Engineer: What is the target?

Analyst: It is 7,8-dihydroneopterin aldolase from Bacteroidota, an enzyme of folate synthesis.

Engineer: The binder is a nanobody, numbered sequentially like the target. Where does it sit?
Target: MENRITINDIRSYAFHGCMAEEEKTGAFFRTDVEMETDFRQAAENDDISGTVNYAAVYGIVQAEMKIRSRLIENVAYRIFVSIKKTFPQIKHLRIRVAKLNPPMDGNVGSAAVEIND
Starting nanobody: QVQLQESGGGLVQAGGSLRLSCAASGHTDSIKAVGWFRQAPGKEREFVGAILSIVGLPSYADSVKDRFTISRDNAKNTVYLEMNNLKPEDTAVYYCAAGTDGNAWWPRESEYNYWGQGTQVTVSS

Predicted starting complex, target first:
Amino acid sequence: MENRITINDIRSYAFHGCMAEEEKTGAFFRTDVEMETDFRQAAENDDISGTVNYAAVYGIVQAEMKIRSRLIENVAYRIFVSIKKTFPQIKHLRIRVAKLNPPMDGNVGSAAVEIND
Amino acid sequence: QVQLQESGGGLVQAGGSLRLSCAASGHTDSIKAVGWFRQAPGKEREFVGAILSIVGLPSYADSVKDRFTISRDNAKNTVYLEMNNLKPEDTAVYYCAAGTDGNAWWPRESEYNYWGQGTQVTVSS
Repeated sequence: MENRITINDIRSYAFHGCMAEEEKTGAFFRTDVEMETDFRQAAENDDISGTVNYAAVYGIVQAEMKIRSRLIENVAYRIFVSIKKTFPQIKHLRIRVAKLNPPMDGNVGSAAVEIND
Repeated sequence: QVQLQESGGGLVQAGGSLRLSCAASGHTDSIKAVGWFRQAPGKEREFVGAILSIVGLPSYADSVKDRFTISRDNAKNTVYLEMNNLKPEDTAVYYCAAGTDGNAWWPRESEYNYWGQGTQVTVSS
């Protein structure tokens, strides 16, 4: 039995990017988190002790998003490491970070990176 | 093993301030959250606030929100509880506690694995 907890469509306004104007004019980002953990006991007993506190996961994402990175890969990596360190019970973690309407030539809805183990 | 030692308690007049310290030693890398609890005479121990170790994100009980601040000094493995505008109802033994995963950020004693001995805070009217 594979058990997953997901937090989808976390929206953040942040200043990640290599261009100088990106330090002053931010962009909207979407982060999605998927965590595999064995929460069977918590689910059977209606007991939060056996699962992952997704409010804490959300807090980690937003805290890391406030620290500016030049690369989306860097902020995604920091989020991934911080969640893994904070919740050792996570067996597999998938993090997707998307910059919405990125400032680039062309008409691009988003540019995203995904880290998973 | 993790050991926690509170300090900084004492007697203070209403409206005053105190800063409590929670020094951690031992296997401190296992600490993912630090919480503060307090127990007044004749009452059950109650949650005061907590901080997630990895990002330094605090949360607070409604009764102390805007008066208390939790911060940390990672170099000293120490978490602080700064208490301002103290009231007589803040009189209690204050305990720090450490959890080994981020579920300790929920305000439940059962999520905390290690406990300090407590420090007395007395607020006189």

Analyst: It covers helical stretches around target I60 and K85, and loops around target N53 and Q89. CDR1 reaches K85 and T86, CDR2 lies against the helices, and CDR3 runs from T86 to the loop carrying I48. All structures and outcomes here come from computation, not from an assay.

Engineer: In the first round, is V55F+W106T expected to enhance or reduce affinity?

Analyst: It is expected to reduce it. In CDR2, F55 trades target I60 for I67. In CDR3, T106 loses the tryptophan's packing on target I48, T51 and N53, and its hydrogen bond to N53. Either edit could be responsible.

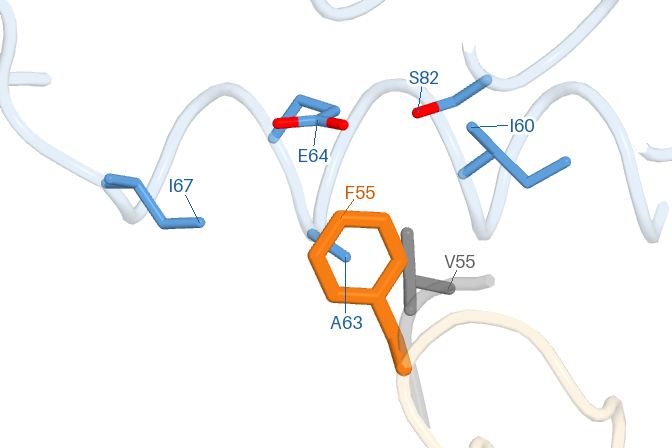
V55F near target I60, A63, E64 and I67, with the old side chain gray, the new one orange and target residues blue. Only one of the repeated predictions is pictured each time, with dashes for its possible hydrogen bonds; a bond that most other predictions lack is treated as absent in the text.

Engineer: If I54V+A104F+R108P+E111S were the only difference from the starting design, would predicted binding stay the same?

Analyst: No, it would fall sharply, with no reliable pose. I54 had touched target I60 and S82, R108 target I48, and E111 had hydrogen-bonded to target S49. A104 had no stable contact. Proline might distort CDR3, but no edit is isolated.

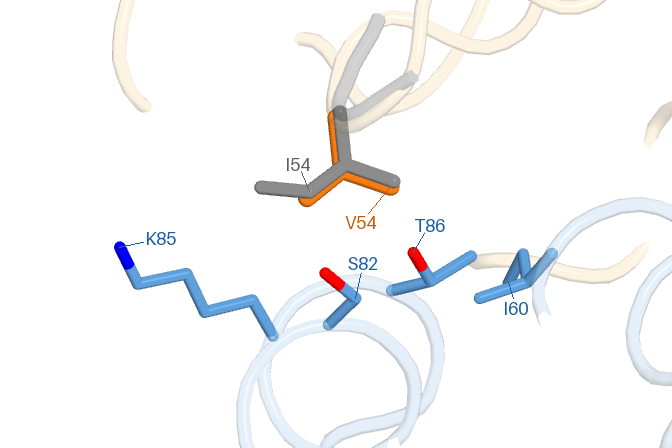
I54V near target I60, S82 and K85.

Engineer: How would you classify the predicted effect of D101N?

Analyst: Enhancing, so it becomes the current lead. In CDR3, D101 only grazes target T86, P88 and Q89, while N101 hydrogen-bonds to Q89. A neutral amide of the same size can both donate and accept hydrogen bonds, which may suit this polar edge.

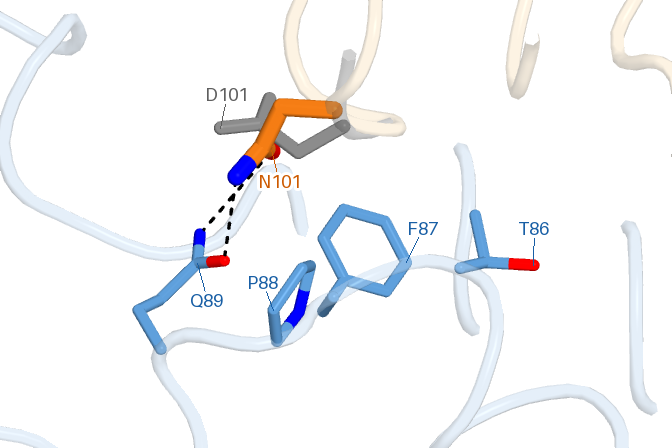
D101N near target T86, P88 and Q89.

Engineer: Briefly, K32R+W106G and predicted binding?

Analyst: It improves, and both edits carry forward. In CDR1, R32 keeps lysine's hydrogen bond to the target K85 backbone. G106 gives up packing on target I48 and N53, and N101 now rests against Q89 without its hydrogen bond. The contacts don't explain the gain, but the tryptophan appears dispensable.

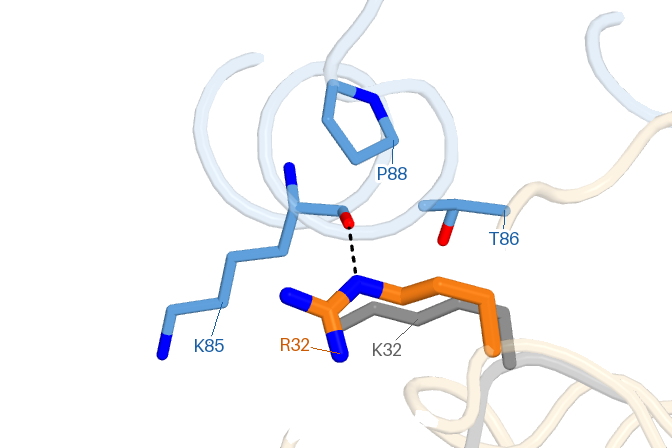
K32R near target K85, T86 and P88.

Engineer: Which way is S53L+I54V+R108A+Y112F expected to move affinity?

Analyst: Upward, making it the current lead. V54 touches target S82 and K85, where isoleucine had come to touch only K85. Binder L52 regains target A56, and V55 regains E64. A108 lets go of target I48, while binder positions 53 and 112 make no lasting contact before or after. CDR2 may sit better, though the credit can't be divided.

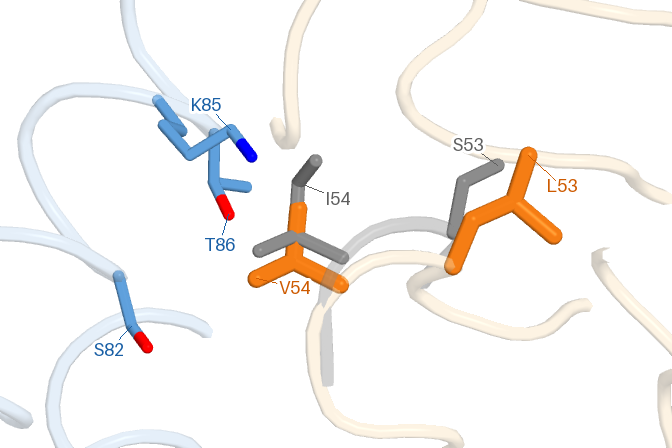
I54V and S53L near target S82, K85 and T86.

Engineer: Would predicted binding hold with L52T+N101D+N103Q+E111H?

Analyst: No, it would drop steeply, leaving no trustworthy pose. Binder L52 had covered target A56 and I60, N101 had touched Q89, and E111 had bonded to S49. N103 had hydrogen-bonded to the backbone of target T51 and N53, a geometry that the longer glutamine might miss.

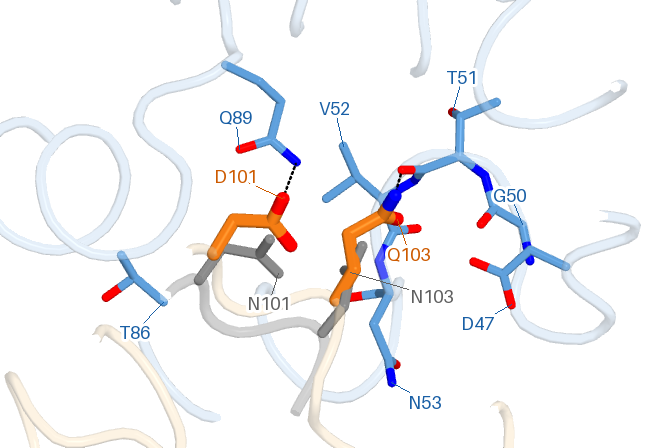
N103Q and N101D near target T51, N53 and Q89.

Engineer: Is R32D+V54W+N101S+N103D predicted to be enhancing, neutral or detrimental?

Analyst: Strongly detrimental, even though W54 gains a hydrogen bond to target S82, and S101 and D103 bond to Q89. D32 loses the bond to the target K85 backbone, and D103 the one to T51. Aspartate cannot donate to a backbone carbonyl, which may account for those losses.

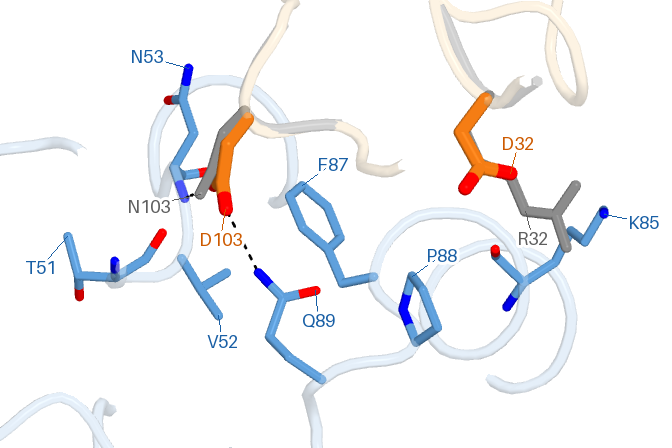
N103D and R32D near target T51, N53, K85 and Q89.

Engineer: What is the prediction for L52F+V54L+N103Y+S110N?

Analyst: Binding is badly impaired, and the pose is uncertain. The edits enlarge binder L52 against target A56 and I60, V54 against S82 and K85, and N103 against the T51 loop, so crowding is plausible. S110 had only brushed target S49.

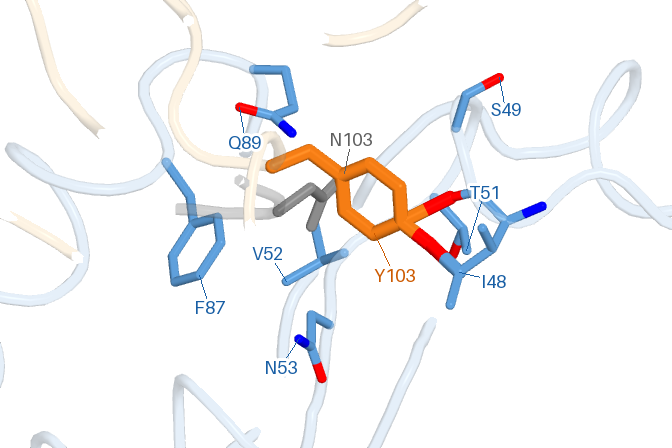
N103Y near target T51, V52 and N53.

Engineer: Is R32L+N101E+A108G+S110N expected to raise or lower affinity?

Analyst: To lower it greatly, with no dependable placement. Leucine cannot make R32's hydrogen bond to target K85, and glutamate adds length and charge where N101 met target Q89. Binder positions 108 and 110 had little or no contact, so I suspect the other two.

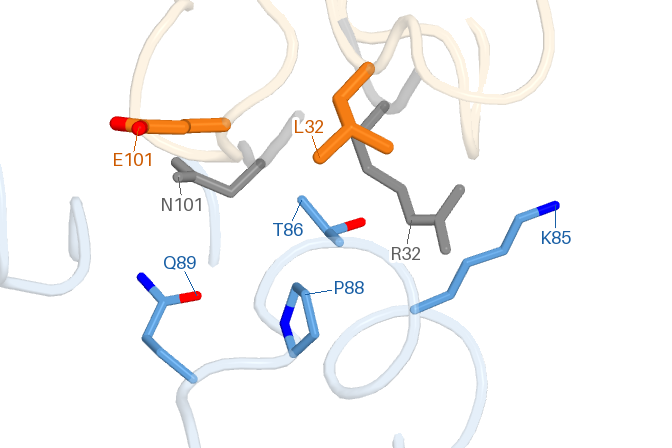
R32L and N101E near target K85, T86 and Q89.

Engineer: With L52Q+G102T+N103Q+A108G, would predicted binding be unchanged?

Analyst: No, it would be much weaker, and the complex is unresolved. G102 had made a backbone-to-backbone hydrogen bond with target T86, a close approach that a branched side chain could obstruct. The set also puts a polar group at binder 52, facing hydrophobic target I60, and lengthens N103.

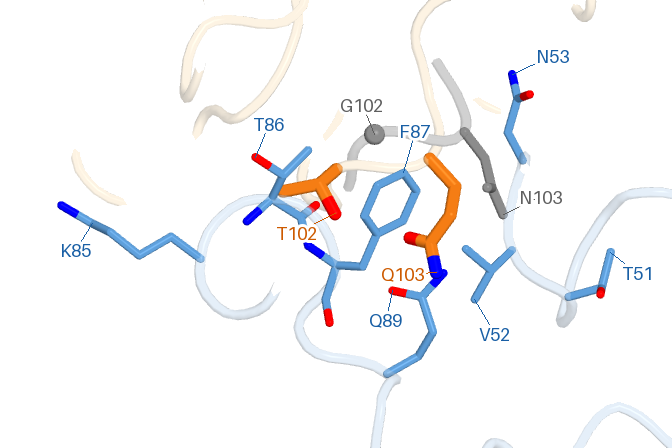
N103Q and G102T laid onto the earlier pose, near target T51, N53 and T86.

Engineer: How does the prediction class L52V+N101F+G102N+A108Y?

Analyst: As highly detrimental, without a credible pose. Valine shortens the side chain that covered target A56 and I60, while F101 and N102 add bulk where CDR3 met target Q89 and T86. A108 had been off the interface. The causes can't be separated.

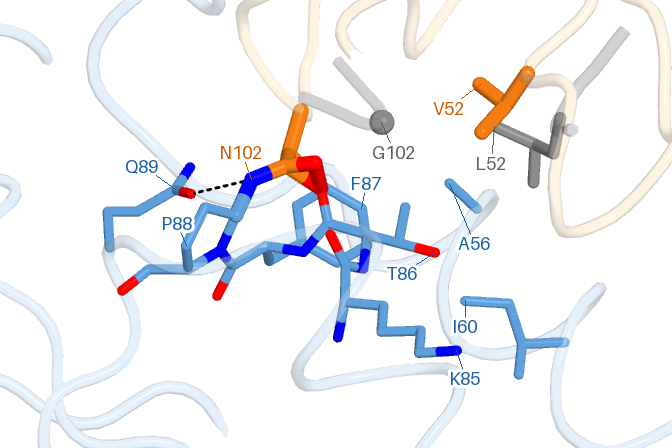
G102N and L52V near target A56, I60 and T86.

Engineer: In short, what does L52W+V54T do to predicted binding?

Analyst: It impairs it severely, and no pose is convincing. Tryptophan may be too large for leucine's place on target A56 and I60. Threonine keeps valine's shape but adds a hydroxyl where it packed on target S82 and K85, so it may contribute too.

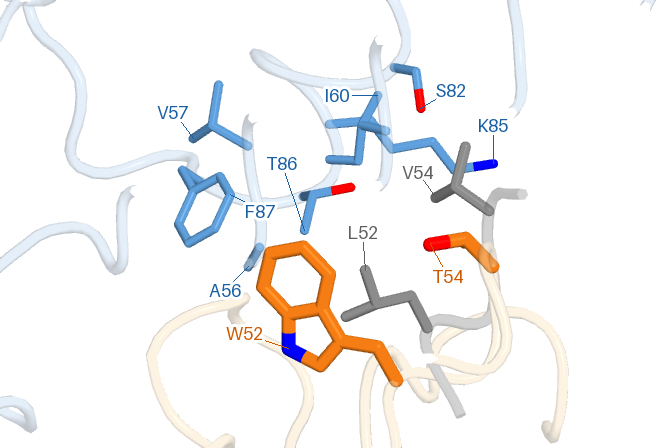
L52W and V54T near target A56, I60, S82 and K85.

Engineer: Should we expect N101Y to enhance or reduce affinity?

Analyst: Expect a large reduction. This edit alone leaves no reliable pose. N101 had rested on target Q89, right beside the bond from G102 to target T86, and I infer that this spot accommodates only short side chains.

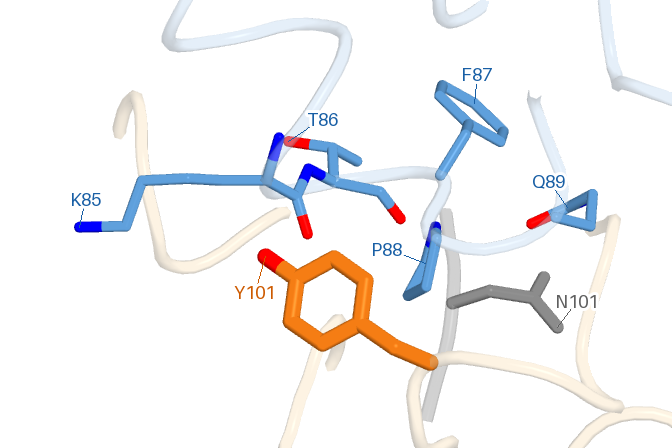
N101Y laid onto the earlier pose, near target T86, P88 and Q89.

Engineer: Would R32K+V54I+L57Y+N101D leave predicted binding where the current lead has it?

Analyst: No, it would decrease. K32, I54 and Y57 keep their predecessors' contacts, including target G59 for Y57. D101 adds contact with target F87 and a hydrogen bond to Q89, but binder E111 now lies near the like-charged target D47. Repulsion may contribute, and the set also undoes the favorable D101N.

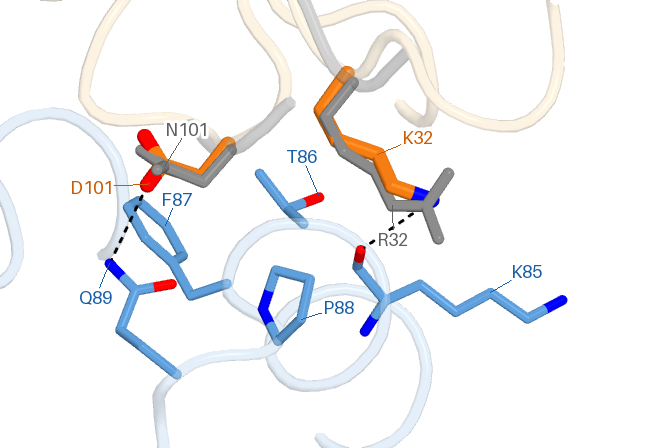
R32K and N101D near target K85, F87 and Q89.

Engineer: How would you class V55F alone, as predicted?

Analyst: Detrimental. V55 packs on target I60 and E64, whereas F55 leaves I60 and spans A63, E64 and I67. Binder V54 and L57 pick up I60, and V54 loses target S82. The ring seems to shift CDR2 into a poorer fit.

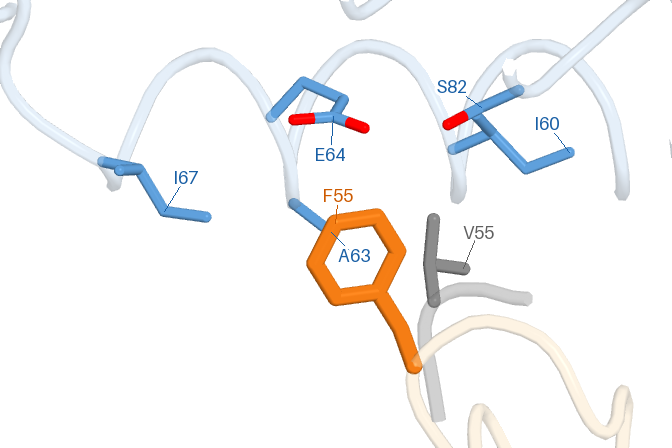
V55F near target I60, A63, E64 and I67.

Engineer: And predicted binding with N101L+G102K?

Analyst: It is heavily impaired, with no settled pose. Leucine removes the amide beside target Q89, and lysine adds a long, charged chain where glycine bonded to the target T86 backbone. Either could disrupt this stretch of CDR3.

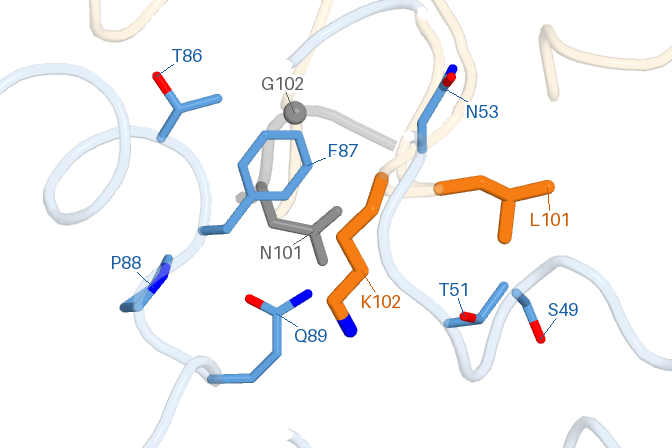
G102K and N101L near target T86, P88 and Q89.

Engineer: Is G102K+N103Y expected to strengthen or weaken binding?

Analyst: To weaken it greatly, with the placement in doubt. These binder residues had hydrogen-bonded to the backbone of target T86, T51 and N53. Bulky replacements probably prevent so close an approach.

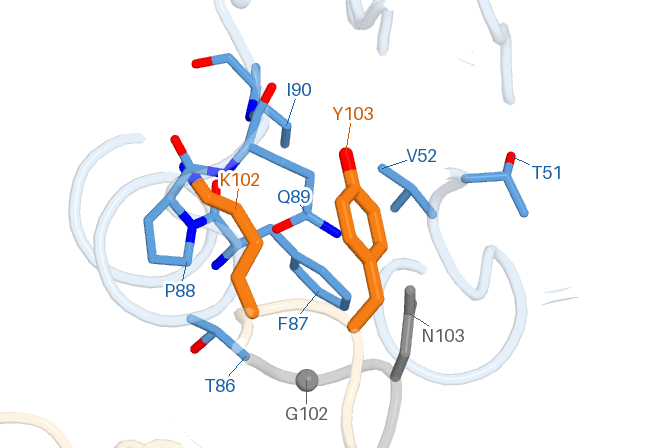
N103Y and G102K laid onto the earlier pose, near target T51, V52 and T86.

Engineer: If L52M+V54T+V55Q+N101Y were the only change, would predicted binding stay level?

Analyst: No, it would fall a long way, again without a trustworthy pose. Three edits alter the CDR2 side chains that packed on the target helices, two becoming polar. But N101Y already has this effect alone, so we learn little about them.

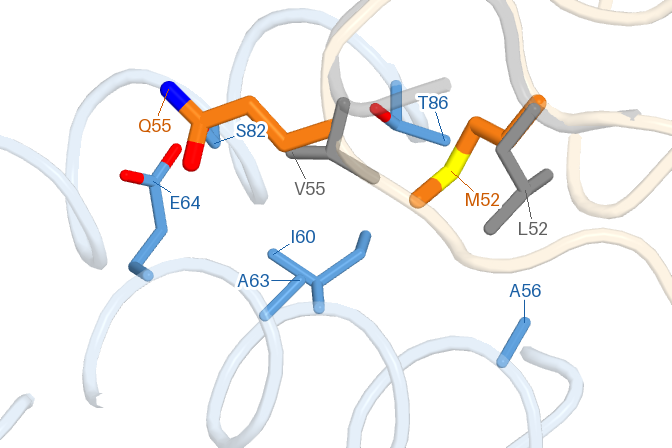
V55Q and L52M laid onto the earlier pose, near target A56, I60 and E64.

Engineer: Which design comes out best?

Analyst: The lead from round five, carrying K32R+S53L+I54V+D101N+W106G+R108A+Y112F. It has a confidently modelled interface and is predicted to bind far better than the starting design.
Final nanobody: QVQLQESGGGLVQAGGSLRLSCAASGHTDSIRAVGWFRQAPGKEREFVGAILLVVGLPSYADSVKDRFTISRDNAKNTVYLEMNNLKPEDTAVYYCAAGTNGNAWGPAESEFNYWGQGTQVTVSS

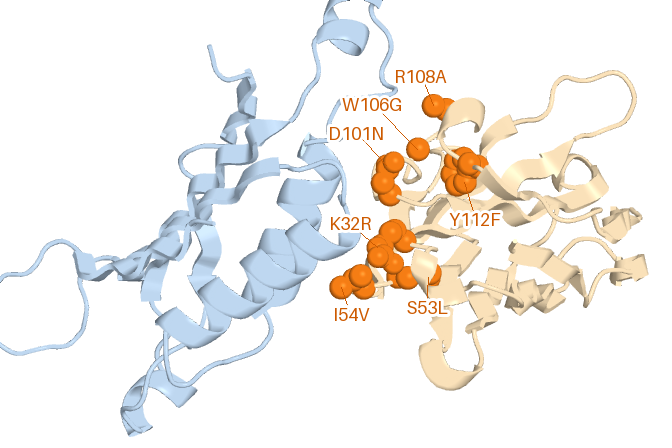
The final complex, with the target pale blue, the binder pale orange and side chains that differ from the start as orange spheres.

Engineer: So what does this target want from a binder?

Analyst: The predictions favor modest aliphatic side chains against its helices: binder L52 on target A56 and I60, V54 on S82 and K85, V55 on I60 and E64, and L57 on G59. Binder W105 covers target A55 and A56, though it is never varied.

They also favor hydrogen bonds to the target backbone, from binder R32 to K85, G102 to T86, and N103 to T51 and N53. A short, neutral amide at binder 101 suits target Q89, and E111 bonds to target S49. Large side chains at binder 106 and 108 appear unnecessary.

The clearest things to avoid are phenylalanine at binder 55 and tyrosine at 101, each unfavorable alone. Every set that replaces binder L52, G102 or N103 fares much worse, so the predictions favor keeping them, although none is changed in isolation.